The target was ribosome maturation factor RimM from an Actinomycetota bacterium, possibly a single domain of it: MSENIGRSRAIGVIGKPHGNKGEVYVMMFTDYPKTIKKGCLLYLDKDCKREIRVRNLREIVSKGKLRTIIEFFDIDTRISVEKLRDCVLYRDFKDQPGLKNGIYWIDELAECKVYLSAGKMVGSVIEVEKLASNDNLIIKDKLKKIITVPMVEDYIEDIDIRNSKIILKKIPEYI

The starting binder was a nanobody (VHH): DVQLQASGGGSVQAGGSLRLSCVASQNLSIFNWMGWYRQVPGSQRERVALIYKTVTDYAGSVEGRFTISRDNAKNSIYLQMNNLKPEDSAVYYCRASGDNDYWGQGTQVTVSS

Folding the sequences together gives this model.
């Protein structure tokens, strides 16, 4: 009765090799690639029977796009990584960061630079305030003034965790 | 210039069904993967379903009840939601990710007990 159906979540797909020393490109499904750390245990199957362990993860800009590169323990040649091409990577459900965990958002959003869509810088995120109806970004501007922005579609245009950047549609009026 | 338009939300009694639709303004072949997300007020957006080629993936809370599918001829993805529960109440967003990342505007699902 306690066996968990849906034991794993798909987090990405192994792509082509990068270089000759066992690095691969990974197309990420997760918006939270920074939760995949050195030593992290991943799996090559939904049932979590084929273990693979992250040695290193880094992001680069290649051909004008942000790309994720992963190196795995015990897989250190171009030939061995080529055999993994097109394999889906899974993370055990019990190892997933909680999407309802405010700590995860605070870790990812902390010190993100915040801009309006026209490019004007607003400030930096210092805190995410958890409320029953929505989360709020707490932003400190250059003058040390606090700006509170609801994390809802009316105010948020884009959240780019990879570049630590948030684009707002507008700033709330507090009059 | 890609737009996603989500629809099919509404109010339903617990145990009922809804089918969400998301229509893209372009051929789905330009995307690598697509999915459905939901957001309950006060929480982060949660991925509930993903489709990549023939692979599907579901949140544990919806496994066996929700089915993602795609119709390339209609430039559409769907989320069939069966045996709905009050905890499934949320705004549902479709997402399509390729060279760029696109989101639908959201559609409200409300499940009353």
């Amino acid at each position: 009765m306690s066996e968990n159906i849906g034991r794993s979540r798909a987090i990405g797909v192994i792509g082509k090799p990068h270089g000759n020393k066992g690095e691969v490109y990974v197309m990420m499904f997760t918006d939270y690639p920074k939760t995949i750390k050195k030593g992290c245990l991943l799996y090559l199957d939904k049932d979590c029977k084929r273990e693979i362990r992250v040695r290193n993860l880094r992001e680069i800009v290649s051909k004008g796009k942000l790309r994720t590169i992963i190196e795995f323990f015990d897989i250190d040649t171009r030939i061995s990584v080529e055999k993994l091409r097109d394999c889906v990577l899974y993370r055990d459900f019990k190892d997933q960061p909680g999407l309802k965990n405010g700590i995860y958002w605070i870790d990812e959003l902390a010190e993100c630079k915040v801009y309006l869509s026209a490019g004007k810088m607003v400030g930096s995120v210092i805190e995410v305030e958890k409320l029953a109806s929505n989360d709020n970004l707490i932003i400190k501007d250059k003058l040390k003034k606090i700006i509170t922005v609801p994390m809802v579609e009316d105010y948020i245009e884009d959240i780019d965790i990879r570049n630590s950047k948030i684009i707002l549609k507008k700033i709330p009026e507090y009059i | 210039d890609v737009q996603l338009q989500a629809s099919g939300g509404g109010s339903v009694q617990a145990g009922g069904s809804l089918r969400l639709s998301c229509v893209a303004s372009q051929n789905l072949s330009i995307f690598n993967w697509m999915g459905w997300y939901r957001q309950v007020p006060g929480s982060q957006r949660e991925r509930v379903a993903l489709i990549y080629k023939t692979v599907t993936d579901y949140a544990g809370s919806v496994e066996g009840r929700f089915t993602i599918s795609r119709d390339n001829a209609k430039n559409s993805i769907y989320l069939q939601m069966n045996n709905l529960k009050p905890e499934d109440s949320a705004v549902y967003y479709c997402r399509a990710s390729g060279d760029n990342d696109y989101w639908g505007q959201g559609t409200q699902v409300t499940v009353s007990s």

The site combined a hydrophobic patch on the target (Val13 and Met27 on strands, Phe29 on a loop) with charged residues such as Arg9 and Asp31. The binder's Asn32 and Trp33 (CDR1) and Leu50 and Tyr52 (CDR2) covered the patch, while its Asp57 paired with Arg9 and its Arg95 with Asp31. Numbering runs sequentially along each chain and follows no antibody scheme. All structures and binding outcomes here were computed by a predictive model rather than measured.

The first variant, with glutamine in place of Leu50 and tyrosine in place of Asp57 in CDR2, was predicted to diminish binding sharply. It had no reliable pose. Leu50 had rested on the target's Phe29, and Asp57 had formed a salt bridge with Arg9 and a hydrogen bond to the Ala10 backbone. Either the added polarity or the lost charge could have been responsible.

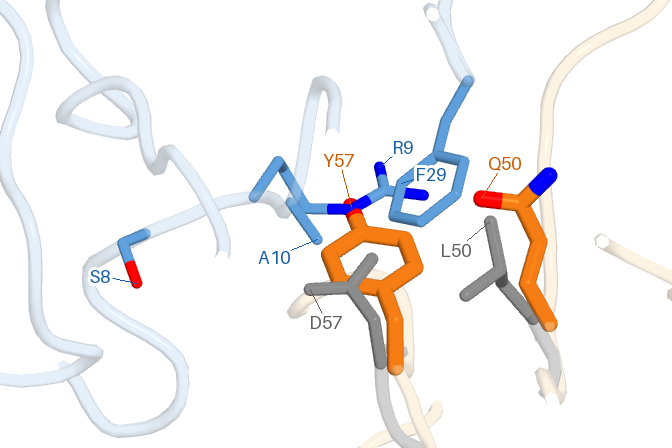
Tyrosine in place of Asp57 and glutamine in place of Leu50, overlaid on the earlier pose near target Arg9, Ala10 and Phe29, with old side chains gray, new ones orange and target residues blue. Only one of the repeated predictions is pictured each time, with dashes for its possible hydrogen bonds; only those that persist from model to model count as bonds in the text.

Arginine in place of Tyr52 (CDR2) and tyrosine in place of Arg95 (CDR3) were predicted to diminish binding greatly. The model could not place this binder with confidence. A charge had replaced the ring lying on the target's Val13, Met27 and Phe29, and the salt bridge to Asp31 was no longer possible.

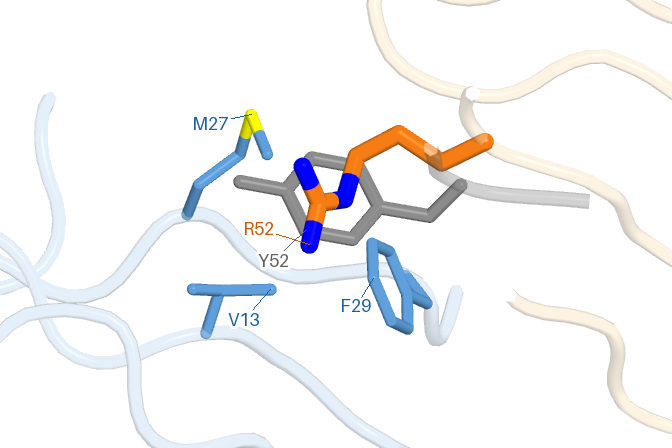
Arginine in place of Tyr52, overlaid on the earlier pose beside target Val13, Met27 and Phe29.

With leucine in place of Trp33, tryptophan in place of Tyr52 and methionine in place of Asp57, predicted binding was much diminished. No dependable pose emerged. Trp33 had covered the target's Met27 and Phe29, so shrinking it while enlarging its neighbour may have spoiled the fit. Methionine also had no charge to offer the target's Arg9.

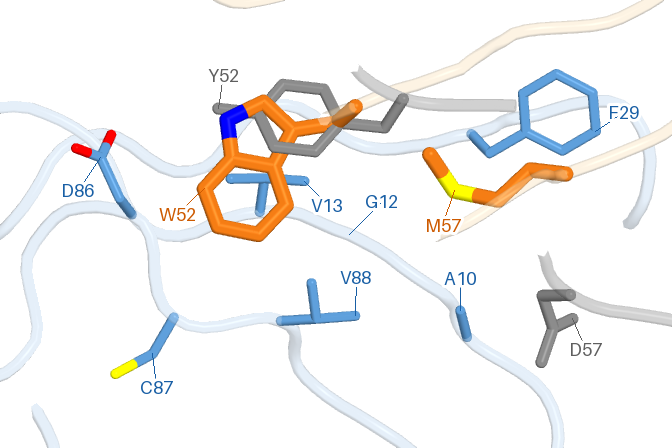
Tryptophan in place of Tyr52 and methionine in place of Asp57, with target Ala10, Val13, Phe29 and Asp86.

Glutamate in place of both Val55 and Asp57, with asparagine in place of Arg95, was predicted to diminish binding severely. The pose became uncertain. Position 57 stayed acidic, so the likelier causes were the lost pairing with the target's Asp31 and the new charge where Val55 had grazed Val88 and Tyr90.

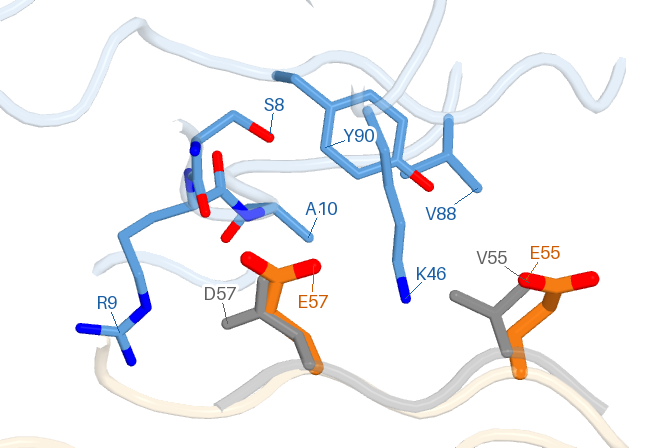
Glutamate in place of Asp57 and Val55, overlaid on the earlier pose near target Arg9, Ala10, Val88 and Tyr90.

A variant with phenylalanine in place of Tyr52 and serine in place of Asp57 was predicted to diminish binding steeply. It found no convincing pose. Phenylalanine preserved the ring used against the hydrophobic patch, which cast more suspicion on serine, too short and uncharged to replace the salt bridge to the target's Arg9.

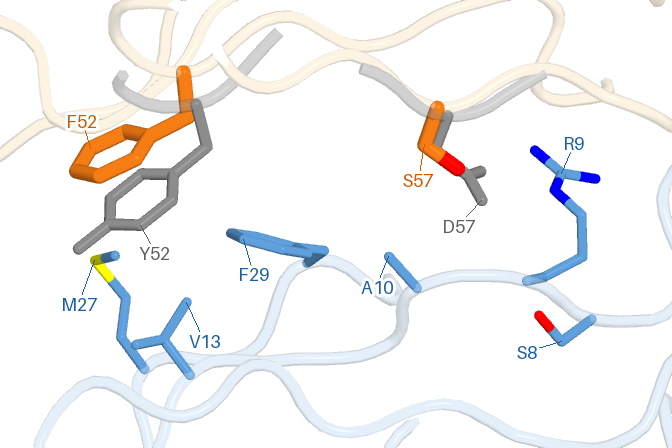
Phenylalanine in place of Tyr52 and serine in place of Asp57, overlaid on the earlier pose near target Arg9, Val13, Met27 and Phe29.

In CDR2, glutamate in place of Tyr52, leucine in place of Val55 and tryptophan in place of Ala59 were predicted to diminish binding heavily. The binder's placement was unresolved. A carboxylate is costly to bury against the target's Val13 and Phe29, although added bulk where Val55 had brushed Val88, or Ala59 had brushed Arg9, may also have mattered.

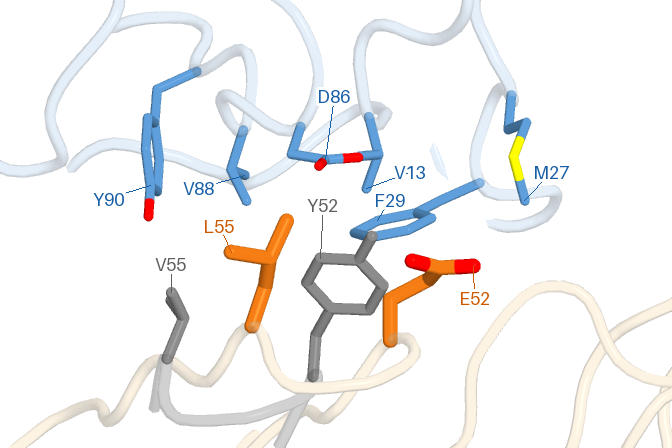
Glutamate in place of Tyr52 and leucine in place of Val55, with target Val13, Met27, Phe29 and Val88.

Alanine in place of Trp33, serine in place of Arg95 and lysine in place of Asp99 (CDR3) left predicted binding far diminished. No pose could be trusted. The mutations removed the large ring on the target's Met27 and Phe29 and the partner for Asp31, and put a positive charge near Lys65, which Asp99 had only skimmed.

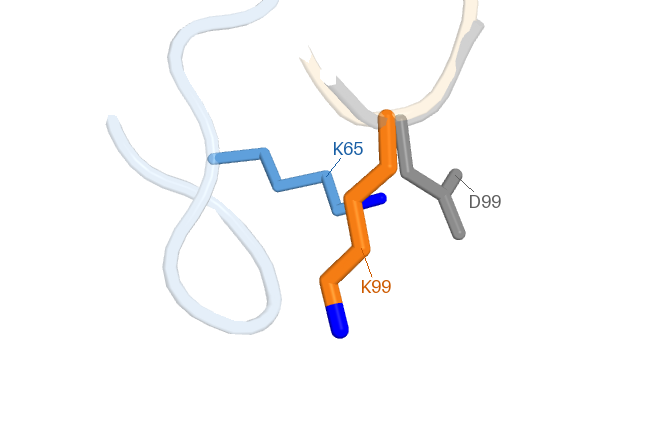
Lysine in place of Asp99, overlaid on the earlier pose beside target Lys65.

Phenylalanine in place of Tyr52, glutamate in place of Asp57 and proline in place of Ala59 were predicted to boost binding, and this variant became the working design. In a shifted pose, Glu57 kept the bonds to the target's Arg9 and Ala10, and Pro59 packed against Arg9 more fully than alanine had. Phe52 held the target's Val13 and Met27 but left Phe29. The binder's Lys53 gained a salt bridge to the target's Asp86, and its Asp101 no longer sat close to the like-charged Asp31. No single mutation could be credited, but Phe52 and Glu57 were evidently tolerated in this combination.

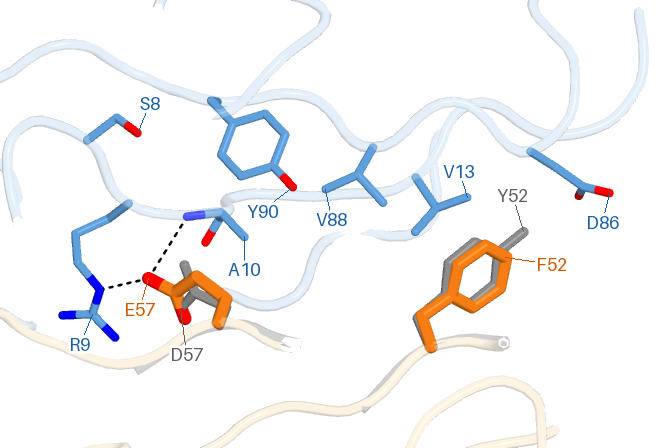
Glutamate in place of Asp57 and phenylalanine in place of Tyr52, with the old binder overlaid on the new pose near target Arg9, Ala10, Val13 and Asp86.

Leucine in place of Phe52 and lysine in place of Gly98 (CDR3) were predicted to diminish binding relative to that design. Leu52 lay on the target's Val13 and Phe29 but not Met27, which Lys98 only grazed. The pose moved and the binder's Val55 lost its packing on Val88. Leucine may have filled the patch less well than a flat ring.

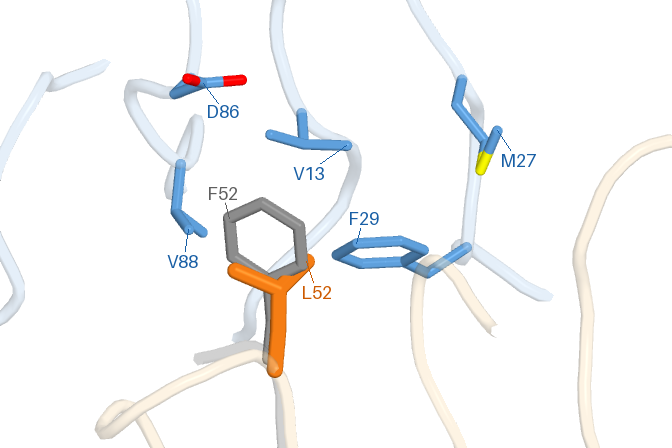
Leucine in place of Phe52, with target Val13, Met27, Phe29 and Val88.

Predicted binding also diminished with serine in place of Asn32 and alanine in place of Pro59. Ser32 still met the target's Met27, but Ala59 lost hold of Arg9. The pose shifted, and although the binder's Lys53 packed closer to Asp86, Trp33 left Met27, Glu57 lost its salt bridge and framework Arg47 lost its backbone hydrogen bond to Arg9. The rigid proline may have been steadying this edge.

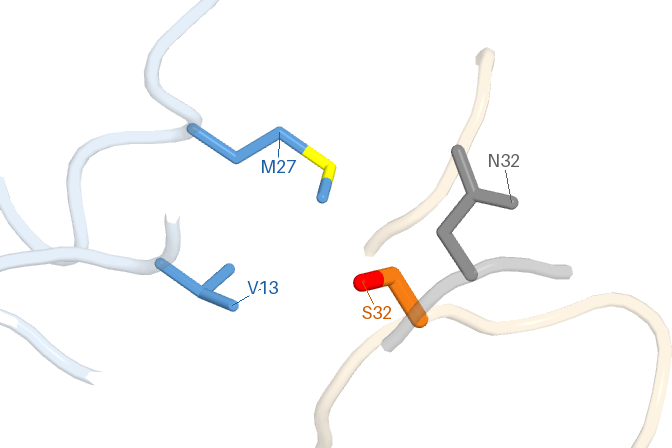
Serine in place of Asn32, with target Val13 and Met27.

Isoleucine in place of Leu28 (CDR1), tyrosine in place of Trp33 and aspartate in place of Glu57 were predicted to diminish binding greatly. Position 28 had no lasting target contact either way. Tyr33 and Asp57 kept their predecessors' contacts, and Tyr33 added a hydrogen bond to the target's Met28 backbone. However, the pose shifted, costing backbone hydrogen bonds from the binder's Arg47 to Arg9 and from its Asp99 to Lys65.

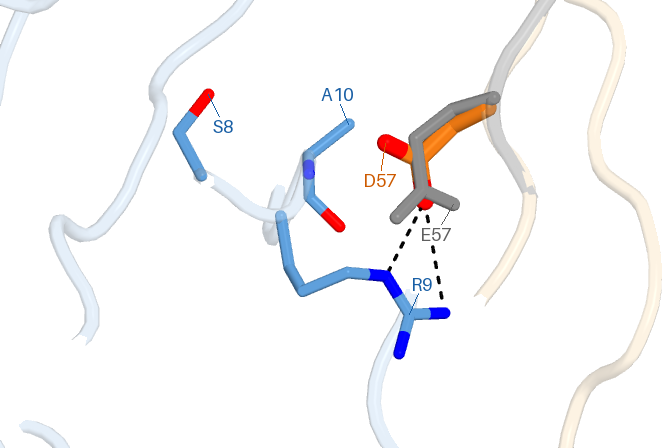
Aspartate in place of Glu57, with the old binder overlaid on the new pose near target Ser8, Arg9 and Ala10.

Asparagine in place of Phe52, tyrosine in place of Glu57 and tryptophan in place of Gly98 were predicted to diminish binding drastically. The model settled on no clear pose. The ring on the target's Val13 and Met27 and the acid facing Arg9 were both gone, and a bulky residue occupied a position that had made no stable contact.

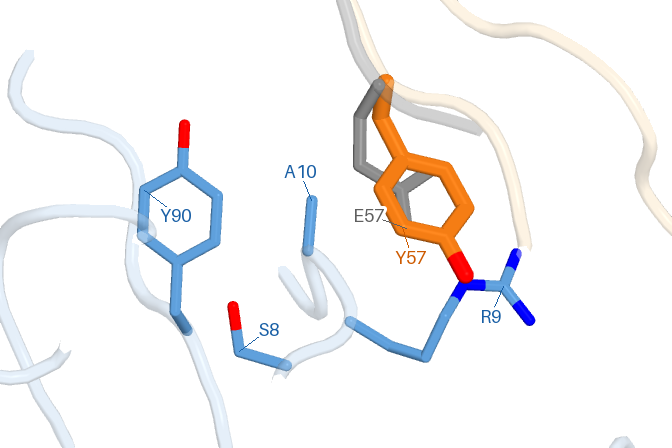
Tyrosine in place of Glu57, overlaid on the earlier pose near target Arg9, Ala10 and Tyr90.

Tyrosine in place of Trp33 and aspartate in place of Glu57, this time with Leu28 retained, were predicted to diminish binding. Both residues preserved the existing contacts, yet the binder's Arg47 again lost its backbone hydrogen bond to the target's Arg9. The smaller side chains may have seated the binder less well. The drop was milder than with Ile28, suggesting that isoleucine had done harm indirectly, perhaps through the shape of CDR1.

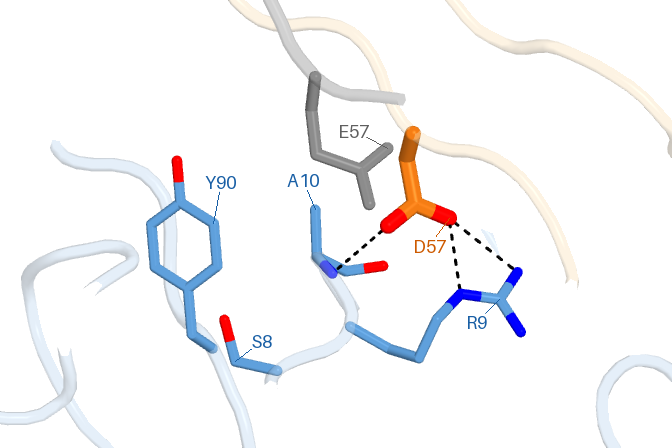
Aspartate in place of Glu57, with target Ser8, Arg9, Ala10 and Tyr90.

In CDR3, alanine in place of Ser97 and serine in place of Asp101 were predicted to boost binding, and both were carried into the working design. Neither position touched the target steadily before or after. The pose shifted and the binder's Asp99 lost its backbone hydrogen bond to Lys65, so the contacts did not explain the gain.

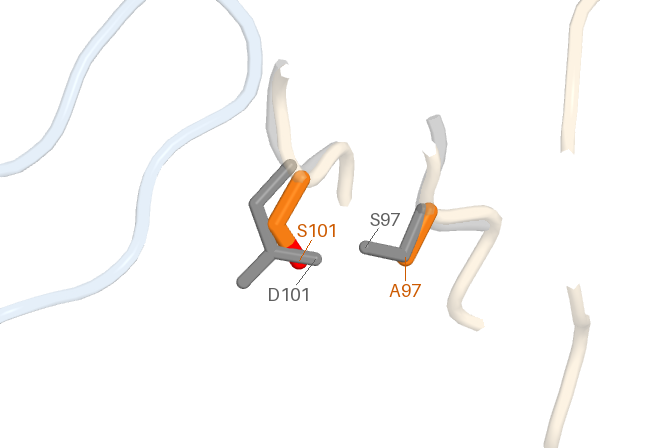
Serine in place of Asp101 and alanine in place of Ser97, with the old binder overlaid on the new pose and no target residue near enough to draw.

Putting tyrosine in place of both Arg95 and Ser101 was predicted to diminish binding sharply. The complex had no reliable pose. Ser101 had been clear of the target, so the lost salt bridge from Arg95 to the target's Asp31 was the simpler explanation, though crowding by two new rings remained possible.

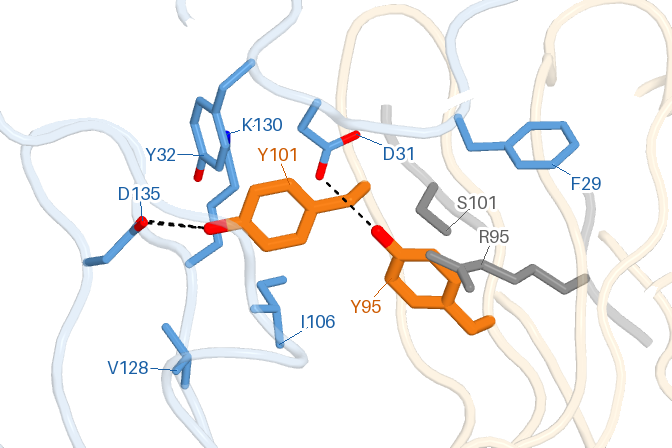
Tyrosine in place of Ser101 and Arg95, with target Phe29, Asp31 and Tyr32.

Tyrosine in place of Phe52, aspartate in place of Ser101 and methionine in place of Tyr102 (CDR3) were predicted to boost binding, giving a new working design. Phe52 had by then been lying on the target's Val13, Met27 and Phe29. Tyr52 gave up Met27, but its hydroxyl could hydrogen-bond to Asp86, as it had not in the starting pose. Positions 101 and 102 made no steady contact, and the binder's Asn100 lost a hydrogen bond to Lys65. The bond to Asp86 was a plausible source of the gain, though no variant isolated it.

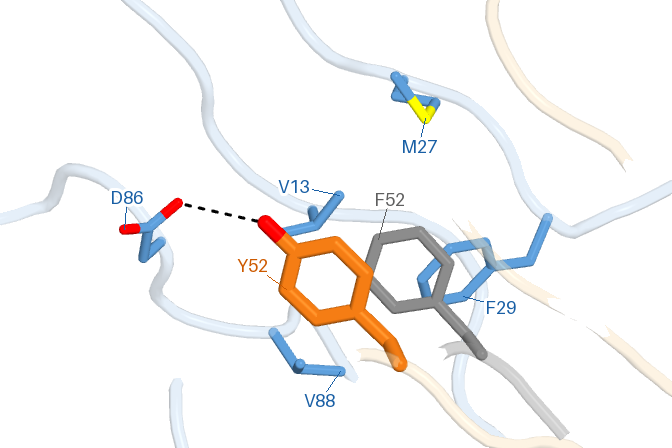
Tyrosine in place of Phe52, with target Val13, Met27, Phe29 and Asp86.

Threonine in place of Lys53 and glutamate in place of Tyr58, both in CDR2, left predicted binding severely diminished. No firm pose remained. Threonine could not reproduce the salt bridge from Lys53 to the target's Asp86. Tyr58 had only brushed Arg9, but may have supported the loop's fold.

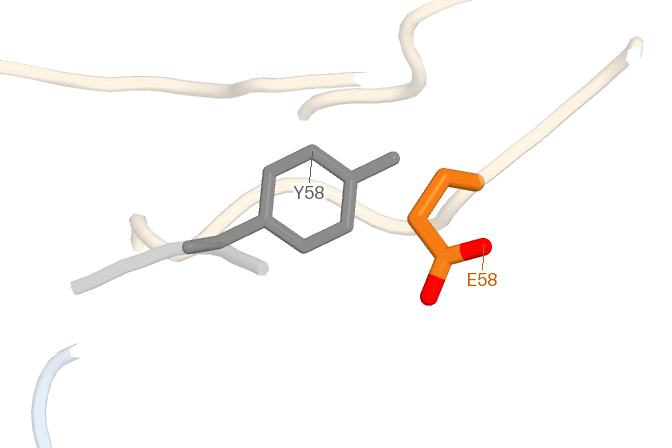
Glutamate in place of Tyr58, overlaid on the earlier pose, with no target residue near enough to draw.

With threonine in place of Leu50 and glutamate in place of Tyr52, the prediction was for greatly diminished binding. The binder could not be placed with confidence. Both original residues had covered the target's Phe29, and glutamate would probably have repelled Asp86, to which the tyrosine had donated a hydrogen bond.

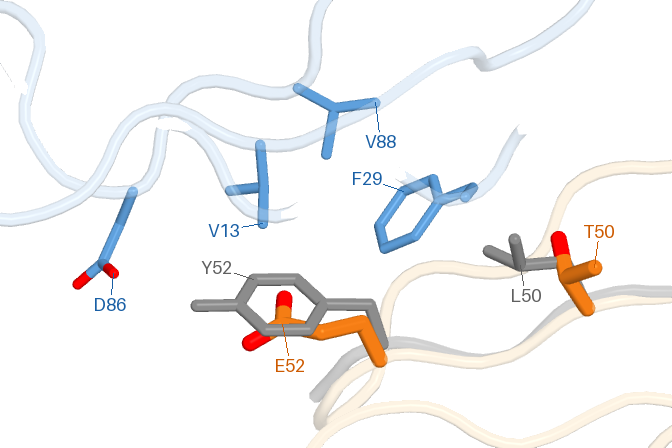
Glutamate in place of Tyr52 and threonine in place of Leu50, overlaid on the earlier pose near target Val13, Phe29 and Asp86.

The best design overall was the working design that restored Tyr52 and Asp101: DVQLQASGGGSVQAGGSLRLSCVASQNLSIFNWMGWYRQVPGSQRERVALIYKTVTEYPGSVEGRFTISRDNAKNSIYLQMNNLKPEDSAVYYCRAAGDNDMWGQGTQVTVSS

It differed from the start by Glu57, Pro59, Ala97 and Met102, and was predicted to bind far better, with a moderately confident interface. Its framework Gln44 also packed on the target's Leu99, and its Asp99 formed a salt bridge with Arg67.

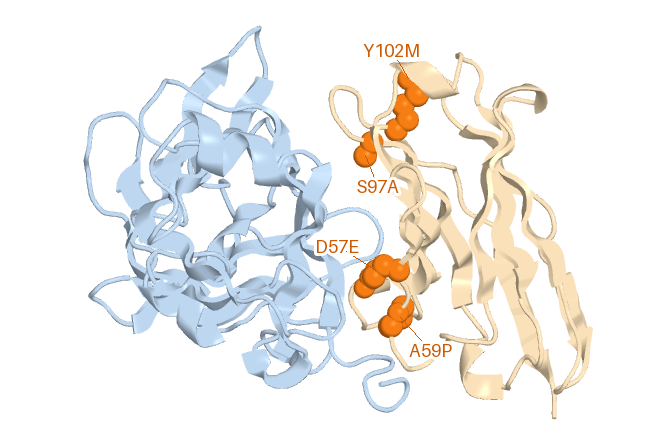
The whole final complex, with the target pale blue, the binder pale orange and side chains that differ from the start as orange spheres.

The predictions favored a binder that covered the target's Val13, Met27 and Phe29 with Trp33, Leu50 and an aromatic ring at 52, where tyrosine could also reach Asp86. Around this core they favored complementary charges: an acid at binder position 57 for the target's Arg9, Arg95 for Asp31 and Lys53 for Asp86. The better designs combined glutamate at 57 with proline at 59, kept Val55 against the target's Val88 and preserved the backbone hydrogen bond from Arg47 to Arg9. The changes to avoid were polar or charged replacements at 50, non-aromatic residues at 52, smaller residues at 33 and loss of the charge at 53, 57 or 95. Because mutations always came in groups, these preferences were inferred from recurring patterns and were not established one position at a time.